# Swaps in a nanobody against an archaeal PemK/MazF toxin

The target is an archaeal PemK/MazF family toxin from a type II toxin-antitoxin system.

Target sequence: MKINYKPNGGGPAKRNPPKQWEVWLADAPFGAEGKKRCPVLVGKRGGMSYAVYEIIPSSLRGGQDVVITDLLRCGLEKPSAVRVRSSASIEMNAFVQKMGDLDQADISKCISAMR

Starting nanobody, numbered sequentially along the chain: QVQLQESGGGLVQPGSSLRLSCAASGFTFSDYYMAWVRQAPGKGPEWVSSINKDGSEIWYATSVKGRFSISRDNPSKTLYLQMNSLRPEDSAVYYCARGSRGYGYIGIAYRGQGTQVTVSS

Predicted starting complex, target first:
Amino acid sequence: MKINYKPNGGGPAKRNPPKQWEVWLADAPFGAEGKKRCPVLVGKRGGMSYAVYEIIPSSLRGGQDVVITDLLRCGLEKPSAVRVRSSASIEMNAFVQKMGDLDQADISKCISAMR
Amino acid sequence: QVQLQESGGGLVQPGSSLRLSCAASGFTFSDYYMAWVRQAPGKGPEWVSSINKDGSEIWYATSVKGRFSISRDNPSKTLYLQMNSLRPEDSAVYYCARGSRGYGYIGIAYRGQGTQVTVSS
């Protein structure tokens, strides 16, 4: 008997727009040589673009990075943190697939760290 | 079509060991990160461990580190979880899950039907 857990982001079906505090696979400029396809945390929308924050391995985190406590809710496969001081602006077409959402406790930590 | 089949669960006493296996088919096993996820009754799913494509990088949840060992055998398309020093709080259905093709911190897409592990006196 199978539990009713399903991965976020599914197939190529029509998708809702990214929302703040969601985790998405996106083409974002966090690579050494430009854009790379990576998980990002969705920030505020600004017109036709979205702020996004880099998600890094927890082993690389520094003092202002926020550890993600619920990896599966976010759709992440290894210990990770949000680098709240590493942001970029990307357009709607750079978002590939929704992975999940931050838990409310982690959202609160991000808000505090962004101040 | 992607298929994952877990086996090796059972009812054991605290302190016992079990080895879980996951047979994979329908995809190029060696191209994917793999993971174990567990779910206890009345709780949400909990990530246990992940392994990259060639097994050179391995991650564990704090609750299992030092007791559990993940491994993979790419020629046989099989993922393993060696569970030592089992505790009652390890009781759960254990799921094998296919991870990403190497997008870094990319989410888990598919899982099998699970195998029950029960640790009881």

All structures and effects on binding are computed predictions, untested by experiment.

## Y103L

What happens when leucine replaces Y103 in the binder's CDR3 loop? Predicted affinity stays about level. Either side chain rests against target L25, suggesting that this contact needs no aromatic ring. Y103 stays.

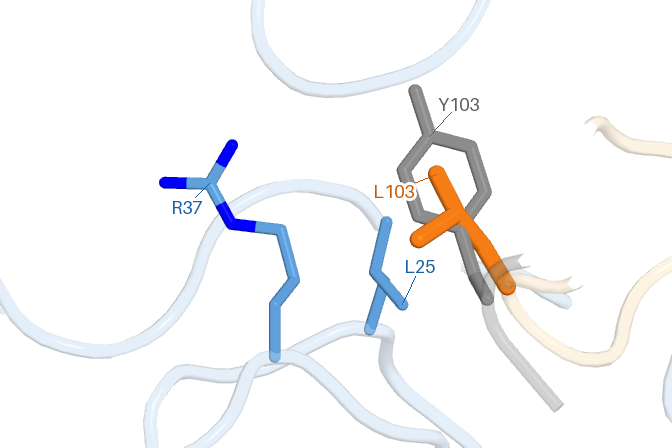
Y103L near target L25 and R37, with the old side chain gray, the new one orange and target residues blue. Here and below, any dashes link polar atoms that lie close in one sampled model; a bond that most other predictions lack is treated as absent in the text.

## D31S/I106L

How does serine at CDR1 position 31 fare together with leucine at CDR3 position 106? Predicted affinity rises sharply. Position 31 has no lasting target contact before or after. Binder I106 only grazed the target, whereas L106 lies against target E77 and forms a backbone-to-backbone hydrogen bond with target G75. This step alone cannot divide the credit, and both swaps carry forward.

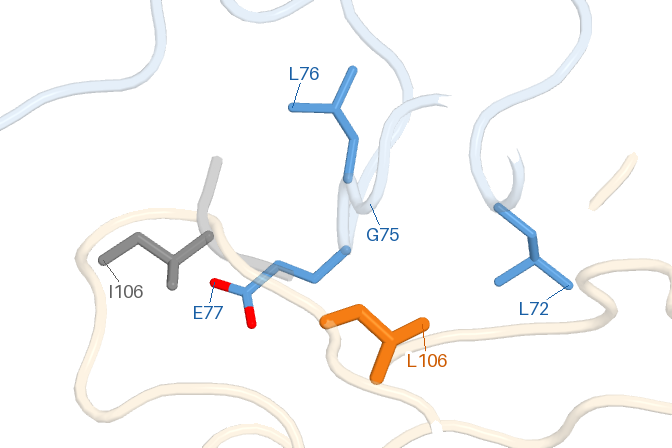
I106L beside target L72, G75, L76 and E77.

## A109Y

Does a larger side chain suit CDR3 position 109? Predicted affinity falls steeply with tyrosine. Alanine touched target K6, while tyrosine meets target L72. The binder shifts, and its framework residue Y95 loses target I3, so the ring may fit only by displacing its neighbors. A109 stays.

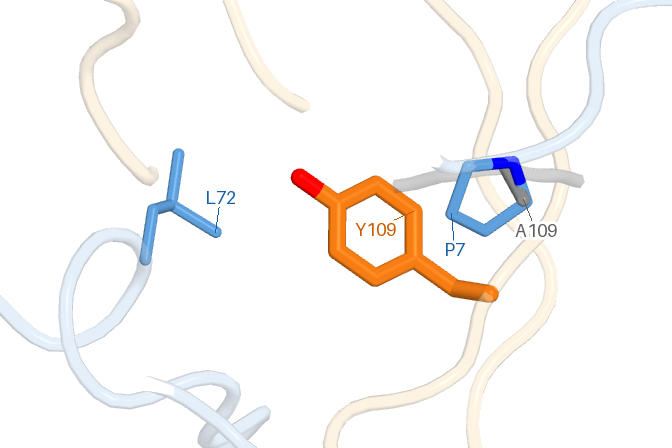
A109Y with target P7 and L72.

## L106I

What if position 106 returns to isoleucine while binder S31 remains? Predicted affinity falls a long way, showing that the leucine matters in its own right. Isoleucine keeps the bond to target G75 and touches target L76 and E77, but binder Y95 and R111 lose target I3. Its branch near the backbone may change how the loop sits. L106 is kept.

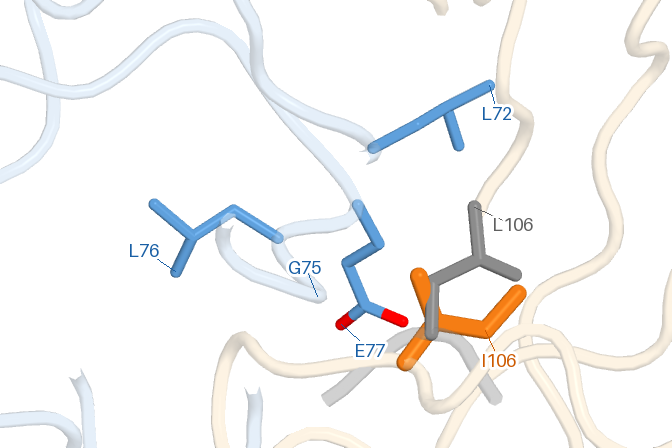
L106I among target L72, G75, L76 and E77.

## G102D/L106I

What comes of pairing that isoleucine with aspartate at CDR3 position 102? Predicted affinity falls far below that of the best design so far, and neither swap is kept. The variant cannot be placed reliably on the target. Binder G102 lay near target E77, which could repel aspartate, but L106I is already costly alone.

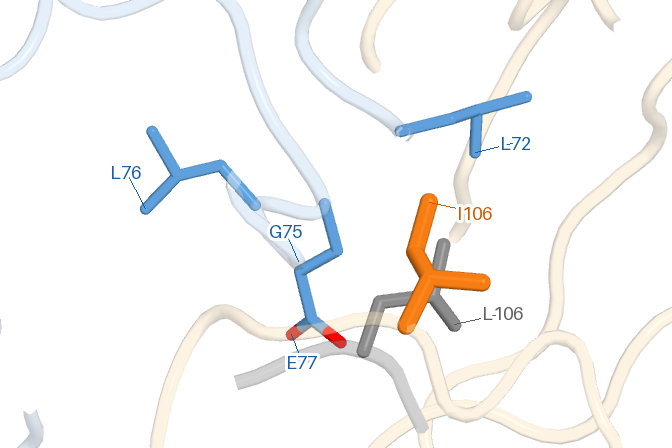
The L106I swap with target L72, G75, L76 and E77.

## Y103W

How does tryptophan do at position 103? There is a large fall in predicted affinity. Tyrosine touched target L25, whereas tryptophan reaches target P39, I55, I56, P57 and K78. Meanwhile, the backbone of binder G104 loses a hydrogen bond to target E77. The wider contact seems not to repay disturbing the loop, and Y103 remains.

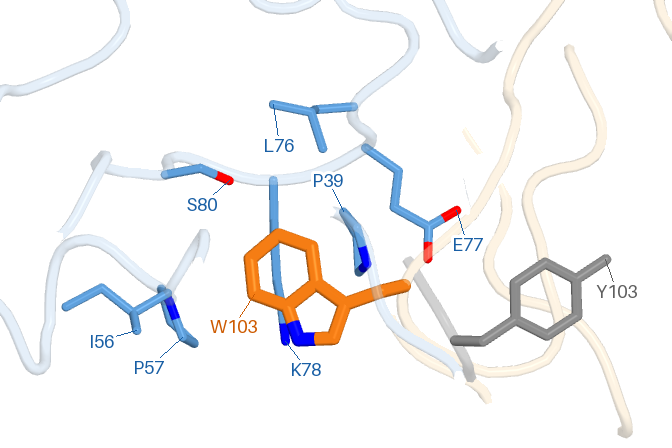
Y103W near target P39, I56, P57, E77 and K78.

## Y103L with S31 and L106

Does leucine at 103 behave differently now that the binder carries S31 and L106? Predicted affinity is again little changed. Leucine only brushes target L25 and nearby residues, so tyrosine's closer contact with L25 probably contributes little. The tyrosine is retained.

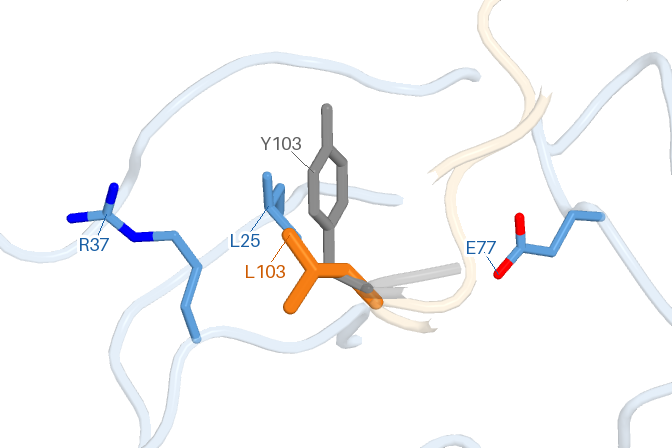
Y103L beside target L25, R37 and E77.

## G104W

What does tryptophan do in place of the CDR3 glycine at 104? Predicted affinity falls heavily, leaving no dependable model of the complex. The glycine's backbone hydrogen-bonds to target E77, including its main chain, and a bulky side chain may prevent so close an approach. G104 stays.

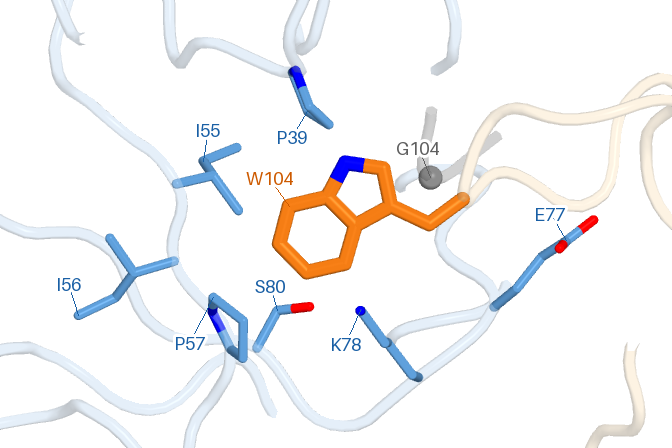
G104W with target P39, I55, I56, P57, E77 and K78.

## Y33F/G99V

What about removing the hydroxyl of Y33 in CDR1 while putting valine at CDR3 position 99? Predicted affinity falls sharply, and the pair is dropped. Binder Y33 leaned on target E77 and binder G99 grazed it, but the variant's placement is uncertain. Either swap could upset the fit around that glutamate.

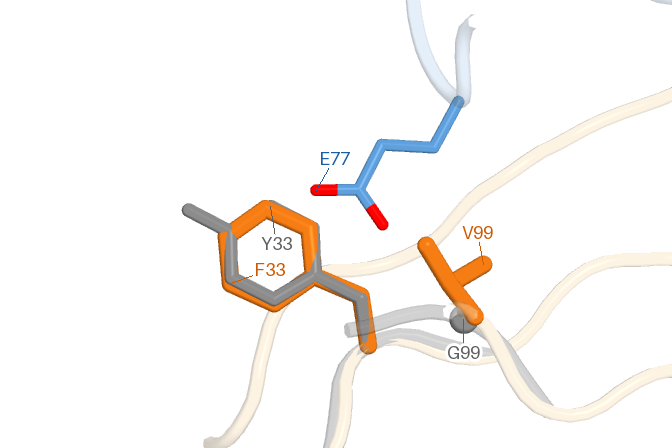
Y33F/G99V around target E77, with the variant laid onto the earlier design's pose.

## I108L

Does exchanging isoleucine for leucine matter at CDR3 position 108? Predicted affinity rises, and L108 joins the best design so far. A faint contact with target I3 gives way to a faint one with target L72, while binder Y95 and R111 lose target I3. These contacts do not explain the gain.

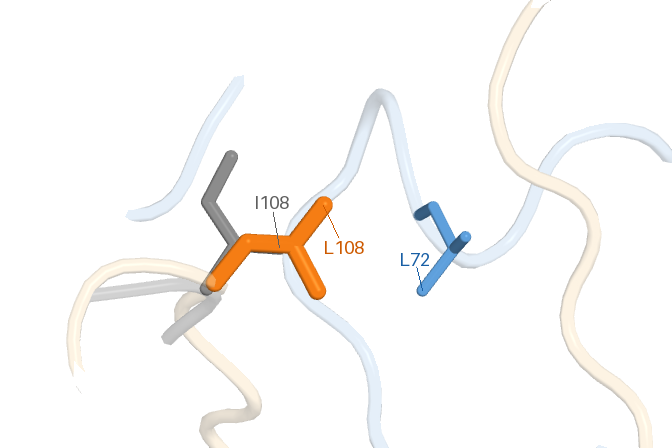
I108L next to target L72.

## L106I/L108R

How does arginine at 108 fare alongside isoleucine at 106? Predicted affinity falls steeply. The arginine hydrogen-bonds to the backbone of target L72, but position 106 trades that residue for target L76, and binder Y105 loses target G75. Since L106I is costly alone, the arginine's own effect is unclear. Both leucines remain.

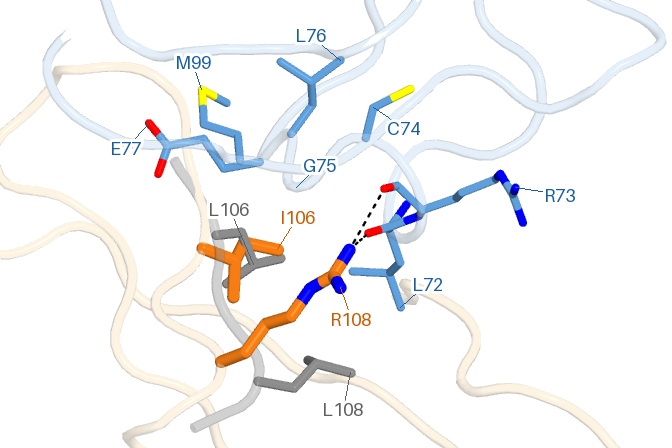
L106I/L108R near target L72, G75, L76 and E77.

## G107N

What follows when CDR3 glycine 107 becomes asparagine? Predicted affinity rises, and the swap carries forward. Neither residue holds a steady target contact, and binder L106 loses its contact with target L72, so the interface offers no clear reason. Asparagine might favor a useful loop shape.

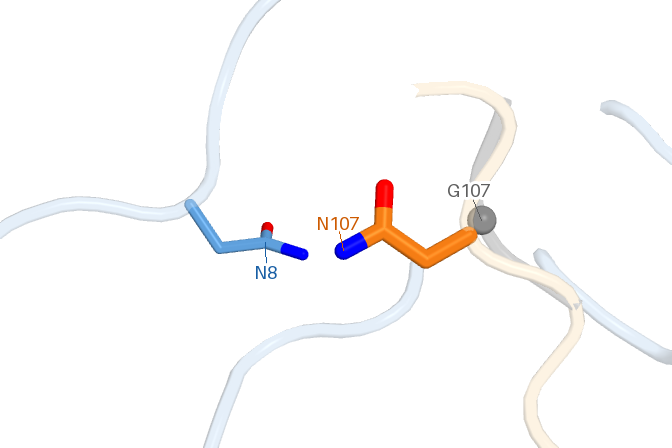
G107N with target N8.

## G99K

How does a positive charge do at binder position 99? With lysine, predicted affinity falls far, and no reliable bound arrangement emerges. Glycine sat at the edge of target E77, whose charge might attract lysine. Space probably matters more here, which would also fit the earlier variant containing valine. G99 is kept.

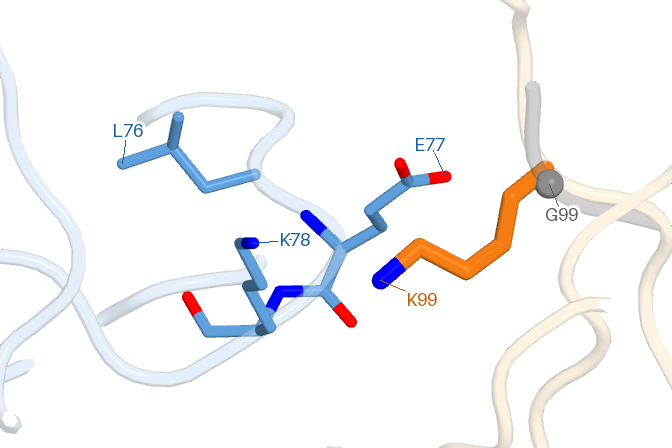
G99K near target L76, E77 and K78, laid onto the earlier design's pose.

## L106I with N107 and L108

Do new neighbors in the loop change the effect of isoleucine at 106? Predicted affinity again falls sharply. The bond to target G75 survives and contact with target L76 is added, but the binder shifts: its Y103 gains target R37 and its Y105 loses target Q97. Side-chain shape at 106 appears to influence the wider interface, and leucine stays.

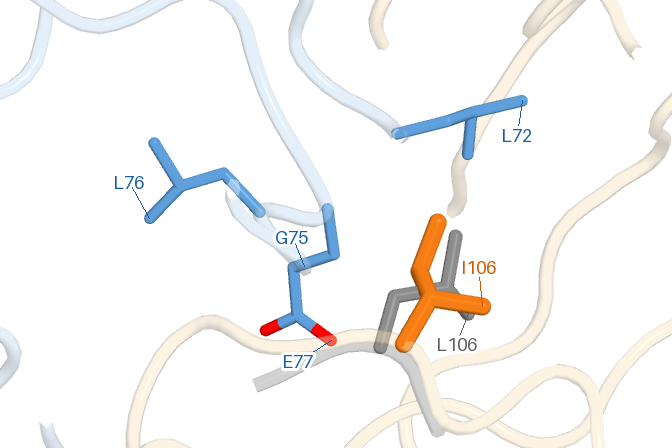
L106I against target L72, G75, L76 and E77.

## G102S

What does a small serine do at binder position 102? It brings a large fall in predicted affinity. Glycine's light touch on target E77 disappears, although binder Y105 gains a hydrogen bond to target Q97. The contacts hardly account for the fall; perhaps the loop needs a bend that glycine makes easily. G102 remains.

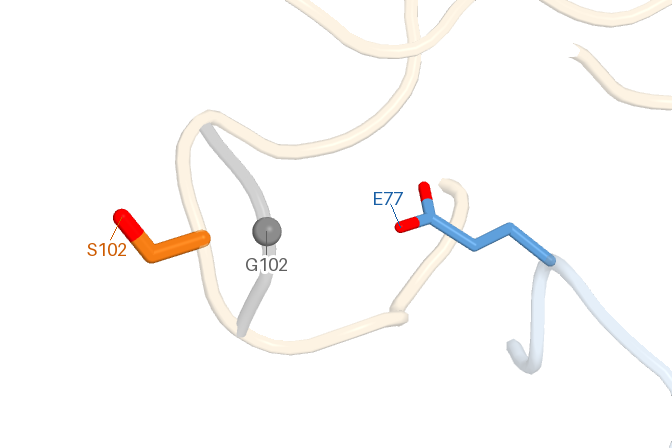
G102S beside target E77.

## N107S/A109D

How do serine at 107 and aspartate at 109 work together? Predicted affinity falls greatly, and both are set aside. Binder N107 had no steady contact, while binder A109 rested on target Y5. A charge may be unwelcome beside that ring, but the variant has no trustworthy placement and neither swap is isolated.

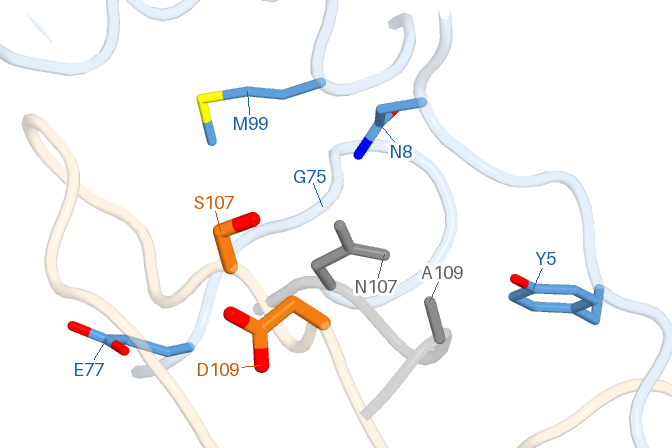
N107S/A109D near target Y5, N8 and M99, laid onto the earlier design's pose.

## Y105A

What happens when Y105 in CDR3 is trimmed to alanine? Predicted affinity falls. Tyrosine spanned target G75, Q97 and M99, whereas alanine reaches only M99. The ring probably supplies useful surface coverage, and it is retained.

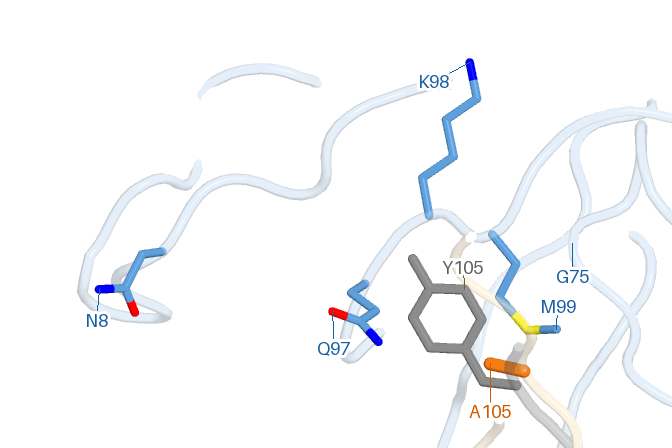
Y105A with target G75, Q97 and M99.

## G104T

How does threonine, much smaller than tryptophan, fare at position 104? Predicted affinity falls steeply, and the binder's position becomes uncertain. With both replacements faring badly, the backbone bonds to target E77 likely depend on glycine's size or flexibility. G104 stays.

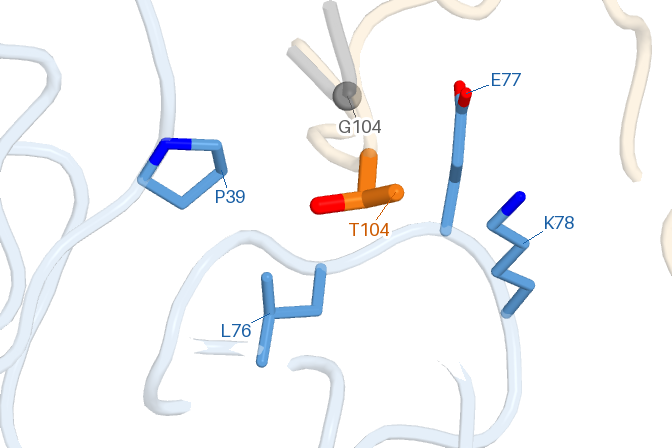
G104T among target P39, L76, E77 and K78.

## S100N

What if another polar residue, asparagine, replaces S100 in CDR3? Predicted affinity falls by a wide margin, with no convincing model of the complex. Serine hydrogen-bonds to target E77 through both backbone and hydroxyl, and asparagine may be too long to match that geometry. S100 is kept.

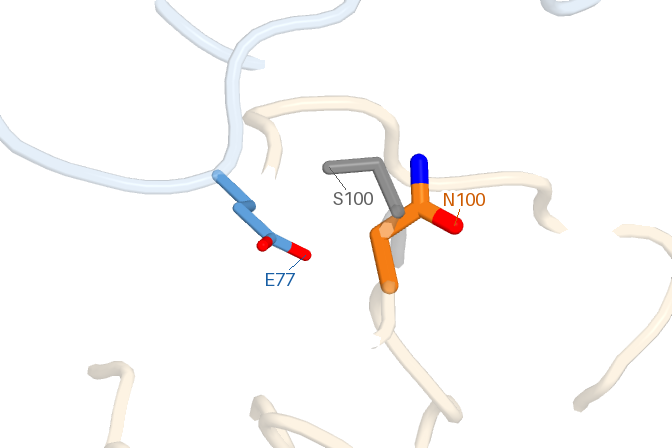
S100N next to target E77.

## What the predictions favor

The best design overall carries D31S/I106L/G107N/I108L, and its predicted affinity is far above that of the starting nanobody.

Final sequence: QVQLQESGGGLVQPGSSLRLSCAASGFTFSSYYMAWVRQAPGKGPEWVSSINKDGSEIWYATSVKGRFSISRDNPSKTLYLQMNSLRPEDSAVYYCARGSRGYGYLNLAYRGQGTQVTVSS

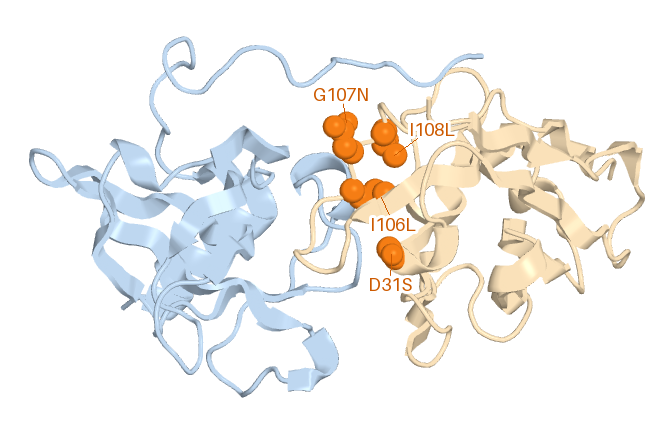
The final complex, with the target pale blue, the binder pale orange and side chains that differ from the start as orange spheres.

The confidently modeled interface centers on target E77. Binder Y33 and L106 lie against it, while binder S50, S100 and G104 hydrogen-bond to it. Around this core, binder V37, P45, W47 and W59 together cover target L71, L72, K78 and P79, and binder Q39, Y95 and R111 meet target I3. No swap tests these outer positions.

Within the binder's CDR3, the predictions favor a short hydroxyl side chain at 100, glycine at 99, 102 and 104, a tyrosine ring at 105, and leucine over isoleucine at 106. Position 103 accepts tyrosine or leucine, and small alanine suits 109. N107 and L108 are also favored, for reasons their contacts leave open.

The predictions argue against adding side chains to the glycines around target E77, branching close to the backbone at 106, and introducing tryptophan at 103 or tyrosine at 109. Preserving the loop's close fit around that glutamate appears to count for more than reaching new target residues.